# Side-chain swaps in a minibinder against an Apple domain-containing protein

The binder covered an exposed β-strand and a neighbouring helix on its target, an Apple domain-containing protein from Paralvinella palmiformis. All structures and binding outcomes here were estimated by computation, and none was measured.

Target sequence: MFRSDKTTMSGRWLLQILILSLLVWMTSCVDQKSSRVTIQYKDLEGSPSISFRIKDIANVSLPTVCLIQCSRNDLCKSIVHEGTSCSLYNTTEIATALQHGQTAISELTRETN

Starting binder, 82 residues: QYSENGLYVDIEIDPENETITFTFKAPEEGKGKKISPEEMQRELDRVREYLESVKEKTGINVDEAVLLVKHLMEDFWAKYLQ

Computed backbone of the complex, before any changes:
């Protein structure tokens, strides 16, 4: 009496799938090794072009809160914080036609494994 | 250069380029366990202590930097546990 190769392969295949899933899960947990965030503080005259502005946030008294908002937006690459105004941009490039005023830009660079 | 390695976060400060880099990590001995609130507070206390020790040379606002690290570390662990 011959057993179906299908039944035998299904048993070993299910065991292999469980092992591979556990290894991928364990490897993902172990291989989710780090996240790197680099902030560069700049005192610059000017800001990025408004065409790259993602959003404006009012009543932000701390530049750090503005940075946190940027870190939570996947498109955000830089901020401009002035007074209590927080603006998020999807570029780090400053517009060549500068407006008069004092501006600070903090660049956010993200790396994940 | 100024650097400090912690259990959950490493800090690199480059005053010449005006950059600070935080590297968030899960220790191997944690075996996939999420950070406890007590462990997070101890790490934040370590970060504050280190930043205070280099404050005059780096010009870093320690309170703002610690606030930033707290939120970034919380965000890292939220993604890490998914």
């Amino acid at each position: 009496m011959f057993r179906s190769d299908k039944t035998t392969m299904s048993g070993r295949w299910l065991l292999q799938i469980l092992i591979l899933s556990l290894l991928v899960w364990m490897t993902s947990c172990v291989d989710q090794k780090s996240s790197r965030v680099t902030i560069q503080y700049k005192d610059l005259e000017g800001s990025p072009s408004i065409s790259f502005r993602i959003k404006d946030i009012a009543n932000v008294s701390l530049p750090t809160v503005c940075l946190i908002q940027c870190s939570r937006n996947d498109l955000c690459k830089s901020i401009v914080h002035e007074g209590t105004s927080c603006s998020l941009y999807n570029t780090t490039e400053i517009a060549t036609a500068l407006q008069h005023g004092q501006t600070a830009i903090s660049e956010l660079t993200r790396e994940t494994n | 250069q100024y650097s400090e390695n912690g259990l959950y976060v490493d800090i690199e400060i480059d005053p010449e380029n005006e950059t600070i880099t935080f590297t968030f990590k899960a220790p191997e001995e944690g075996k996939g366990k999420k950070i406890s609130p007590e462990e997070m507070q101890r790490e934040l206390d370590r970060v504050r202590e280190y930043l205070e020790s280099v404050k005059e040379k780096t010009g870093i606002n320690v309170d703002e930097a610690v606030l930033l690290v707290k939120h970034l570390m919380e965000d890292f662990w939220a993604k890490y546990l998914q």

The binder's third strand paired with the target's strand, and its second helix lay against the target's helix. Each mutant was compared with the parent, the best design up to that point. Residues belong to the binder unless marked as the target's.

1. Phe22Gln+Glu64Leu changed a strand residue that paired with target Val37 and packed against target Ile39, and a helix residue hydrogen-bonded to target Thr64. Per the model, the mutant probably lowered affinity sharply, and it was dropped. No reliable complex emerged. Glutamine may have suited the greasy Ile39 poorly, and leucine has no side-chain group for hydrogen bonding.

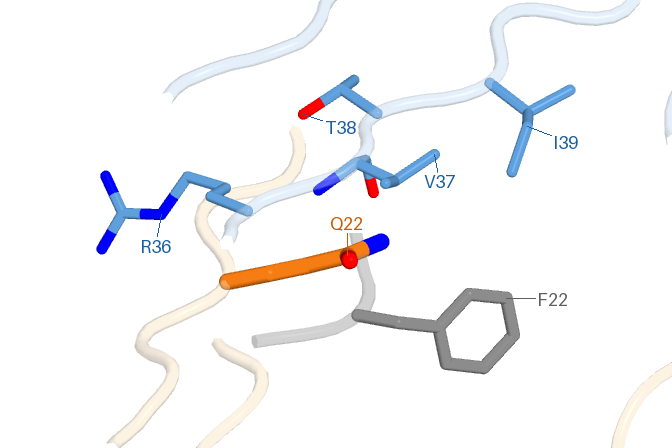
Phe22Gln overlaid on the parent's pose near target Val37 and Ile39, with the old side chain gray, the new one orange and target residues blue. Dashes in these pictures mark polar contacts in a single prediction; the discussion ignores those that don't recur across predictions.

2. Phe22Asn+Asp75Glu replaced the same ring and lengthened the helix aspartate that formed a salt bridge with target Arg72. The pair was predicted to impair binding severely and was discarded. The binder's placement was again uncertain. Glutamate kept the charge, making the lost hydrophobic ring a plausible but unproven cause.

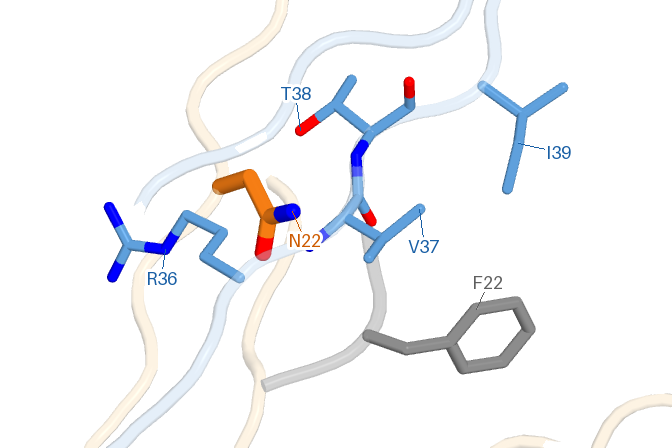
Phe22Asn overlaid on the parent's pose near target Val37 and Ile39.

3. Glu18Asp+Thr19Ile altered a loop residue whose backbone bonded to target Tyr41 and a strand residue resting on target Thr38 and Gln40. With these swaps, predicted binding appeared enhanced, and the mutant became the parent. Asp18 kept the backbone bond and also packed against Tyr41, while Ile19 leaned on Gln40. Further along, Phe24 met target Val37 and Ala26 paired with target Lys33, suggesting that a better-seated strand explained the gain.

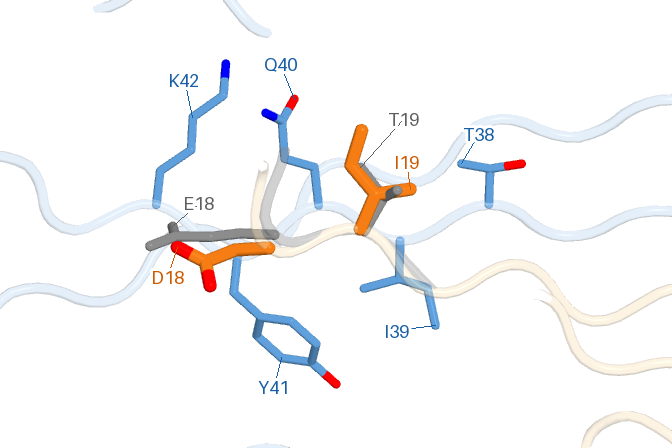
Glu18Asp+Thr19Ile beside target Thr38, Gln40 and Tyr41.

4. Thr21Asn+Tyr80His changed a strand threonine that packed against target Arg36 and Thr38, hydrogen-bonding to the latter, and a helix tyrosine that grazed target Lys33. Affinity probably fell, according to the model, so the parent stayed. Asn21 preserved the threonine's contacts and His80 brushed target Gln32. The contacts offered little explanation, though asparagine generally favors strands less than threonine does.

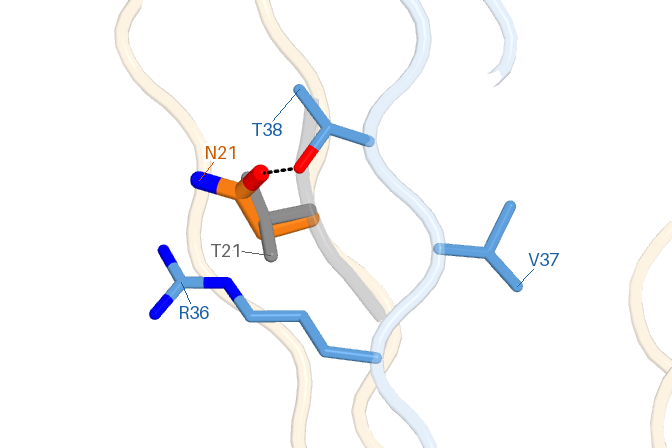
Thr21Asn beside target Arg36 and Thr38.

5. Phe22Arg+Leu67Ile replaced the ring on target Ile39 and a helix leucine on target Thr64. The combination greatly weakened computed binding and was rejected. It yielded no trustworthy pose. Every polar replacement for Phe22 had now failed this way, suggesting a need for hydrophobic bulk, although each came with another swap.

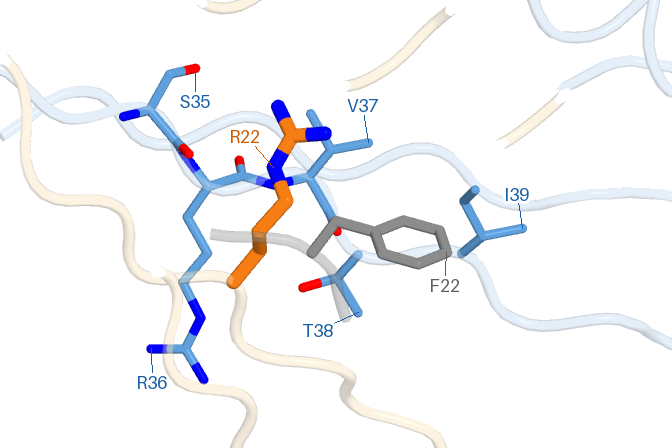
Phe22Arg overlaid on the parent's pose near target Val37 and Ile39.

6. Lys31Glu+Leu68Ile changed a loop lysine with no lasting target contact and a helix leucine touching target Thr64 and Leu67. In their presence, modelled binding appeared much diminished, and the parent was retained. Glu31 stayed free, while Ile68 touched only Thr64. The binder shifted, and Glu64 and Leu67 lost their hold on that threonine, as did Thr21 its packing on target Thr38. Isoleucine, which branches close to the backbone, may have fitted the helix poorly.

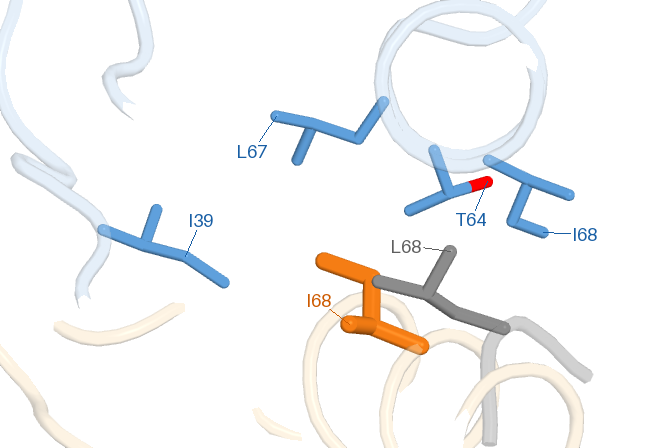
Leu68Ile among target Ile39, Thr64, Leu67 and Ile68.

7. Ile20Leu+Leu68Ile combined that helix swap with one at a strand residue that both paired with and packed against target Ile39. The model pointed to far lower affinity, and the mutant was set aside. Leu20 kept the backbone bond but lost the packing. Ile68 reached target Ile39, Thr64 and Leu67 this time, so its contacts did not explain the loss. Side-chain shape seemed to matter even between isomers.

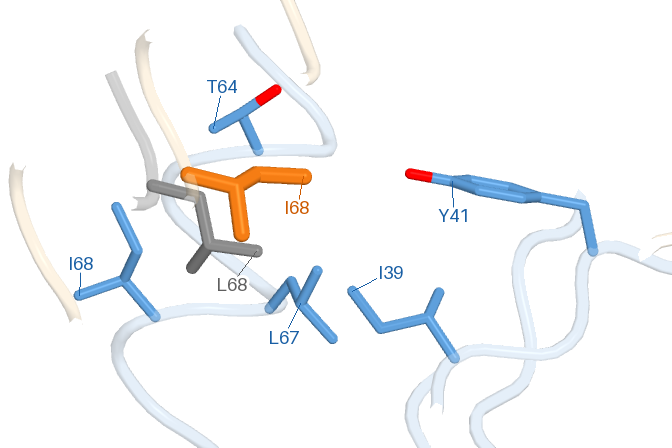
Leu68Ile beside target Ile39, Tyr41, Thr64 and Leu67.

8. Thr21Glu+Glu64Ser changed the threonine on target Arg36 and Thr38 and shortened the glutamate bonded to target Thr64. These swaps were predicted to hurt binding badly and were not kept. Glu21 gained a salt bridge with Arg36, but Ser64 scarcely reached Thr64, and Leu67 came away from it too. Glu28 also settled against the like-charged target Asp31. The loosened helix and that repulsion may have outweighed the new bridge.

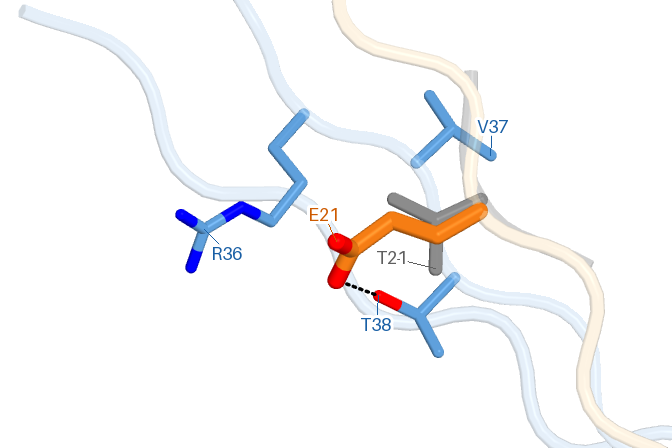
Thr21Glu beside target Arg36 and Thr38.

9. His71Trp+Asp75Trp enlarged helix residues that packed against target Ile68 and bridged to target Arg72, respectively. With both tryptophans present, predicted binding looked far weaker, and the parent stood. No dependable arrangement was found. The bulky rings may have crowded the helices, and the charge partnering Arg72 was gone.

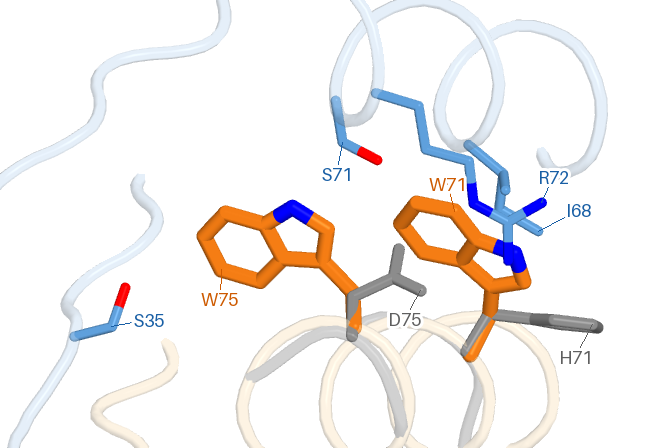
His71Trp+Asp75Trp overlaid on the parent's pose near target Ile68, Ser71 and Arg72.

10. Glu64Ala+Tyr80Phe removed the polar groups from the glutamate on target Thr64 and the tyrosine grazing target Lys33. Per the model, affinity probably dropped steeply, and the mutant was abandoned. Phe80 found target Thr112, but Ala64 made little contact and Phe24 left target Val37. As with leucine and serine at position 64, losing the glutamate's hydrogen bonding was a likely contributor.

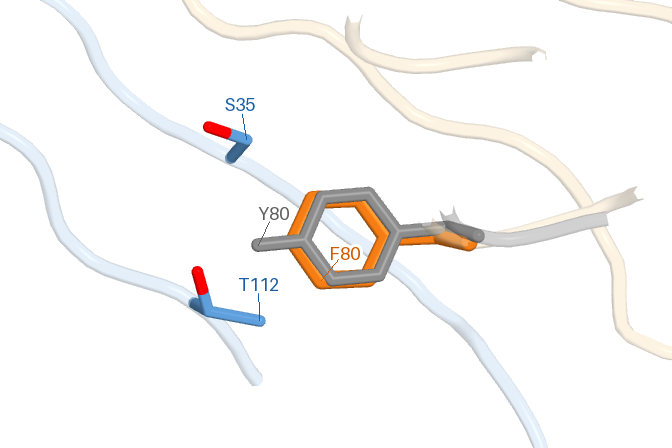
Tyr80Phe near target Ser35 and Thr112, with the old binder overlaid on the new pose.

11. Glu12Asp+Phe76Met changed a second-strand glutamate bridged to target Arg36 and a helix ring lying across target Lys33, Ser34 and Ser35. The pair strongly impaired predicted binding and went no further. Asp12 lost the bridge, perhaps being too short, and Met76 only skimmed Ser35. Either loss could have been responsible.

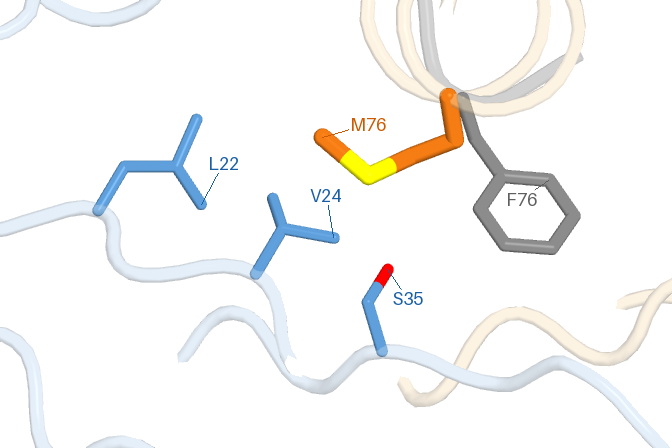
Phe76Met near target Leu22, Val24 and Ser35, with the old binder overlaid on the new pose.

12. Asp18Lys+Glu28Asp reversed the charge of the residue on target Tyr41 and shortened a loop residue with no stable contact. Modelled binding appeared stronger with these swaps, making this the new parent. Lys18 kept the same contacts and Asp28 remained free, while packing of Thr21 on target Thr38 and Phe24 on target Val37 lapsed. The contacts did not explain the gain, though lysine may have suited the nearby target Asp43.

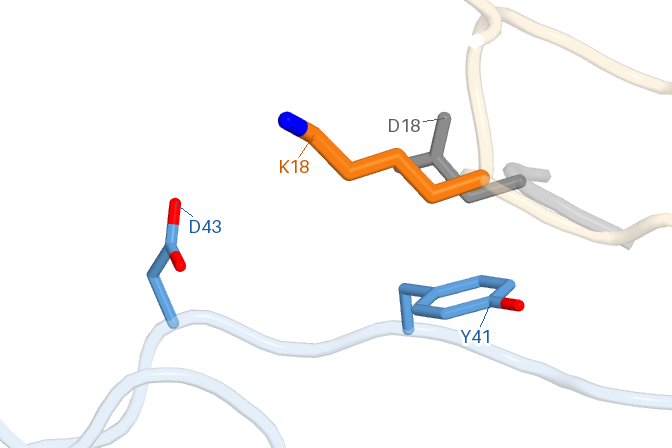
Asp18Lys beside target Tyr41 and Asp43.

13. Thr23Trp+Phe24Ser changed a strand threonine that brushed target Ser35 and Arg36, and the phenylalanine whose backbone paired with Ser35. The model indicated much lower affinity, so neither swap was kept. Trp23 lay against Arg36 and Ser24 retained the backbone bond, but the binder moved. The missing ring may have helped hold the strand in place.

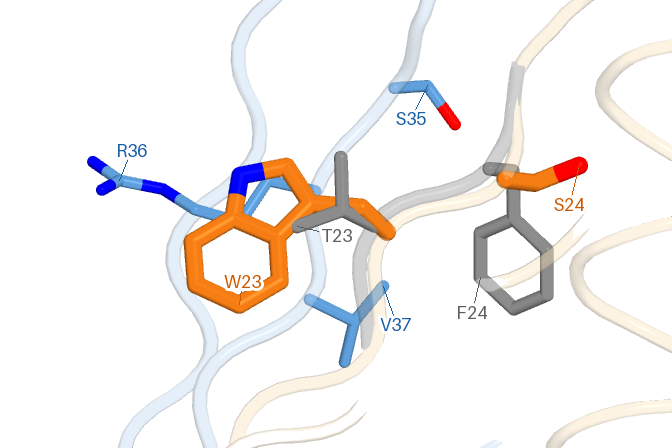
Thr23Trp+Phe24Ser beside target Ser35, Arg36 and Val37.

14. Lys18Glu+Phe24Asn altered the residues paired with target Tyr41 and Ser35. Together they cut predicted binding heavily, and the parent remained. Both backbone bonds survived, but the pose shifted and Glu18 packed against target Lys42 instead of Tyr41. An acid near target Asp43, or another small polar substitute for Phe24, could have been the cause.

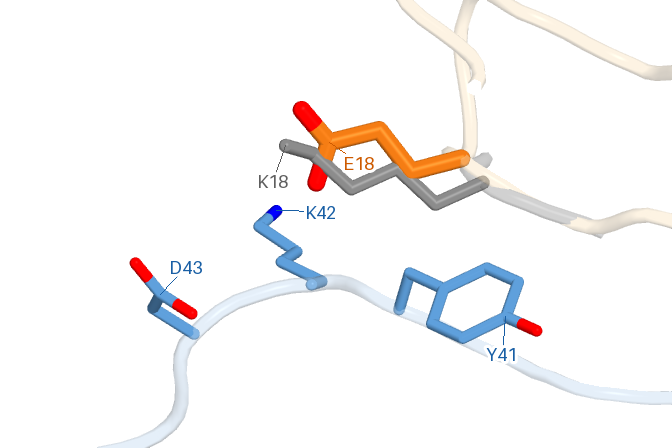
Lys18Glu beside target Tyr41, Lys42 and Asp43.

15. Lys25Asp+Ala26Ile changed a strand lysine that grazed target Lys33 and Ser34, and an alanine paired with Lys33. In their presence, computed binding appeared improved, and both were carried forward. Asp25 hydrogen-bonded to Ser34, and Ile26 paired with target Ser35. The strand had slid two residues along the target, taking Lys18 from target Tyr41 to Asp43. Removing a positive charge near Lys33 and adding a strand-favoring isoleucine may have encouraged this alignment.

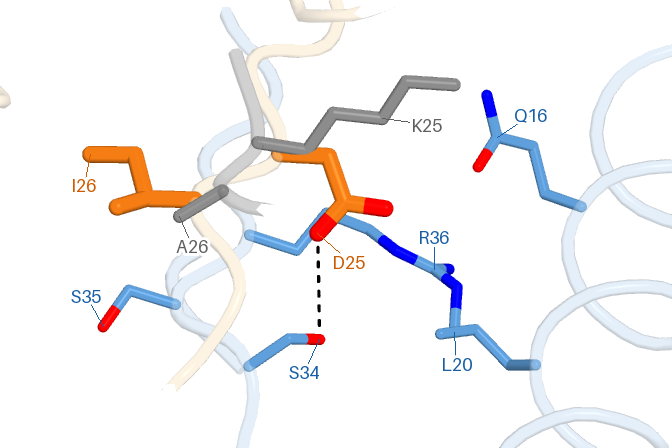
Lys25Asp+Ala26Ile near target Ser34, Ser35 and Arg36, with the old binder overlaid on the new pose.

16. Gln1Phe+Asp25Arg changed the terminal residue, which brushed target Met9, and the aspartate bonded to target Ser34. Per the model, affinity probably fell a long way, and the mutant was discarded. Phe1 found no steady partner, and Arg25 rested on Ser34 without the hydrogen bond. Lys18 returned to target Tyr41, and Glu12 bridged to target Arg36 again. A positive residue at position 25 thus seemed to favor the earlier alignment.

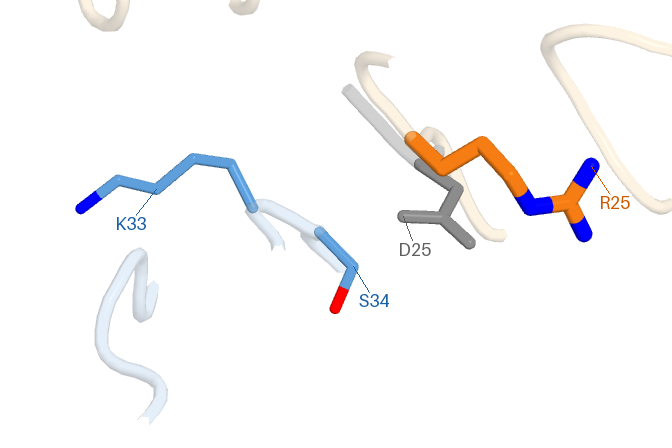
Asp25Arg near target Lys33 and Ser34, with the old binder overlaid on the new pose.

17. Asp28Lys+Ile60Ala changed a loop aspartate that skimmed target Gln32, Lys33 and Ser34, and a loop isoleucine with no lasting target contact. The swaps weakened predicted binding and were dropped. Lys28 paired with Lys33 and packed against it and Ser34, but the binder shifted and Asn17 lost its bond to target Lys42. Neighbouring positive charges, or poorer internal packing around Ala60, may have offset the added contact.

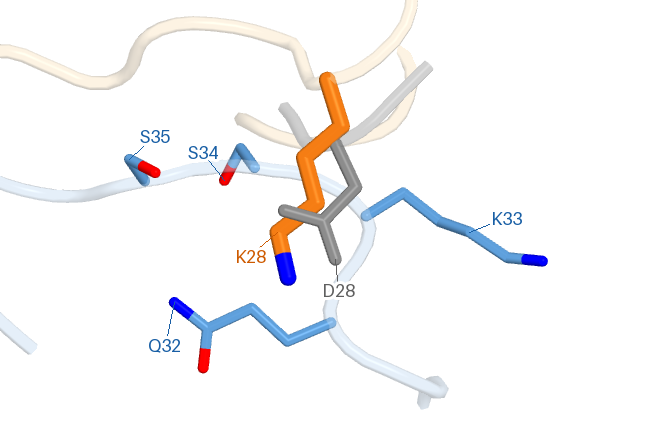
Asp28Lys near target Gln32, Lys33 and Ser34, with the old binder overlaid on the new pose.

18. Glu12Phe+Asp28Asn replaced a glutamate that no longer held the target and neutralized the same loop aspartate. Predicted binding appeared essentially unaffected, so the parent was kept. Phe12 stayed free and Asn28 grazed target Lys33 and Ser34. The pose shifted, bringing Tyr80 against target Val37 and Thr112 without evident benefit. Neither acid seemed essential in this alignment.

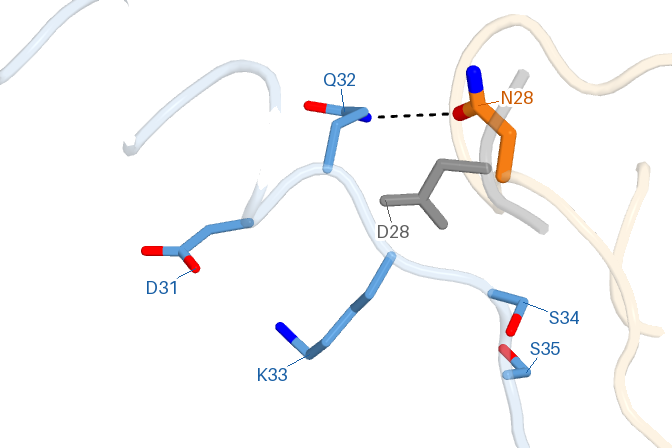
Asp28Asn beside target Lys33 and Ser34.

The best design was mutant 15, which carried Glu18Lys+Thr19Ile+Lys25Asp+Ala26Ile+Glu28Asp relative to the start. Its predicted binding was far better than the starting binder's, and its interface was modelled with confidence.

Final binder: QYSENGLYVDIEIDPENKIITFTFDIPDEGKGKKISPEEMQRELDRVREYLESVKEKTGINVDEAVLLVKHLMEDFWAKYLQ

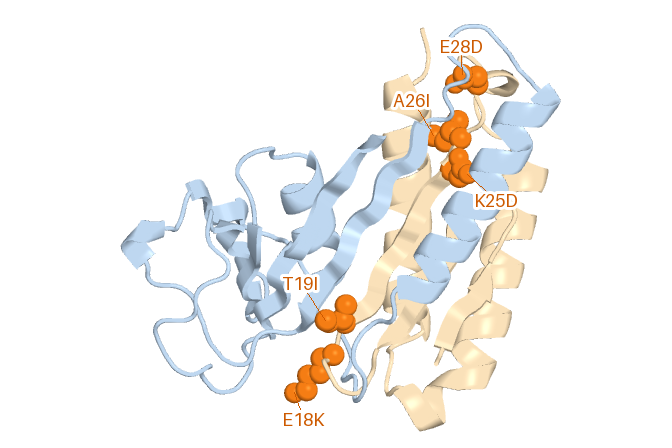
The final complex, with the target pale blue, the binder pale orange and side chains that differ from the start as orange spheres.

The predictions favored a binder that extended the target's sheet, with Lys18, Ile20, Phe22, Phe24 and Ile26 pairing their backbones with target Asp43, Tyr41, Ile39, Val37 and Ser35, respectively. They favored hydrophobic side chains at positions 19, 20, 22, 24 and 26, threonines at 21 and 23 to hydrogen-bond with target Gln40 and Thr38, lysine at 18 and aspartate at 25.

On the helix, they favored Glu64 bonded to target Thr64 and Asp75 bridged to target Arg72. Leu67, Leu68, His71, Leu72 and Phe76 covered the target's helix and the hydrophobic face of its strand.

Since swaps always came in pairs, the cautions are inferences. The predictions disfavored polar replacements for Phe22 or Phe24, loss of Glu64 or the Phe76 ring, isoleucine at 68, tryptophans at both 71 and 75, and positive charges at 25 or 28 near the target's Lys33.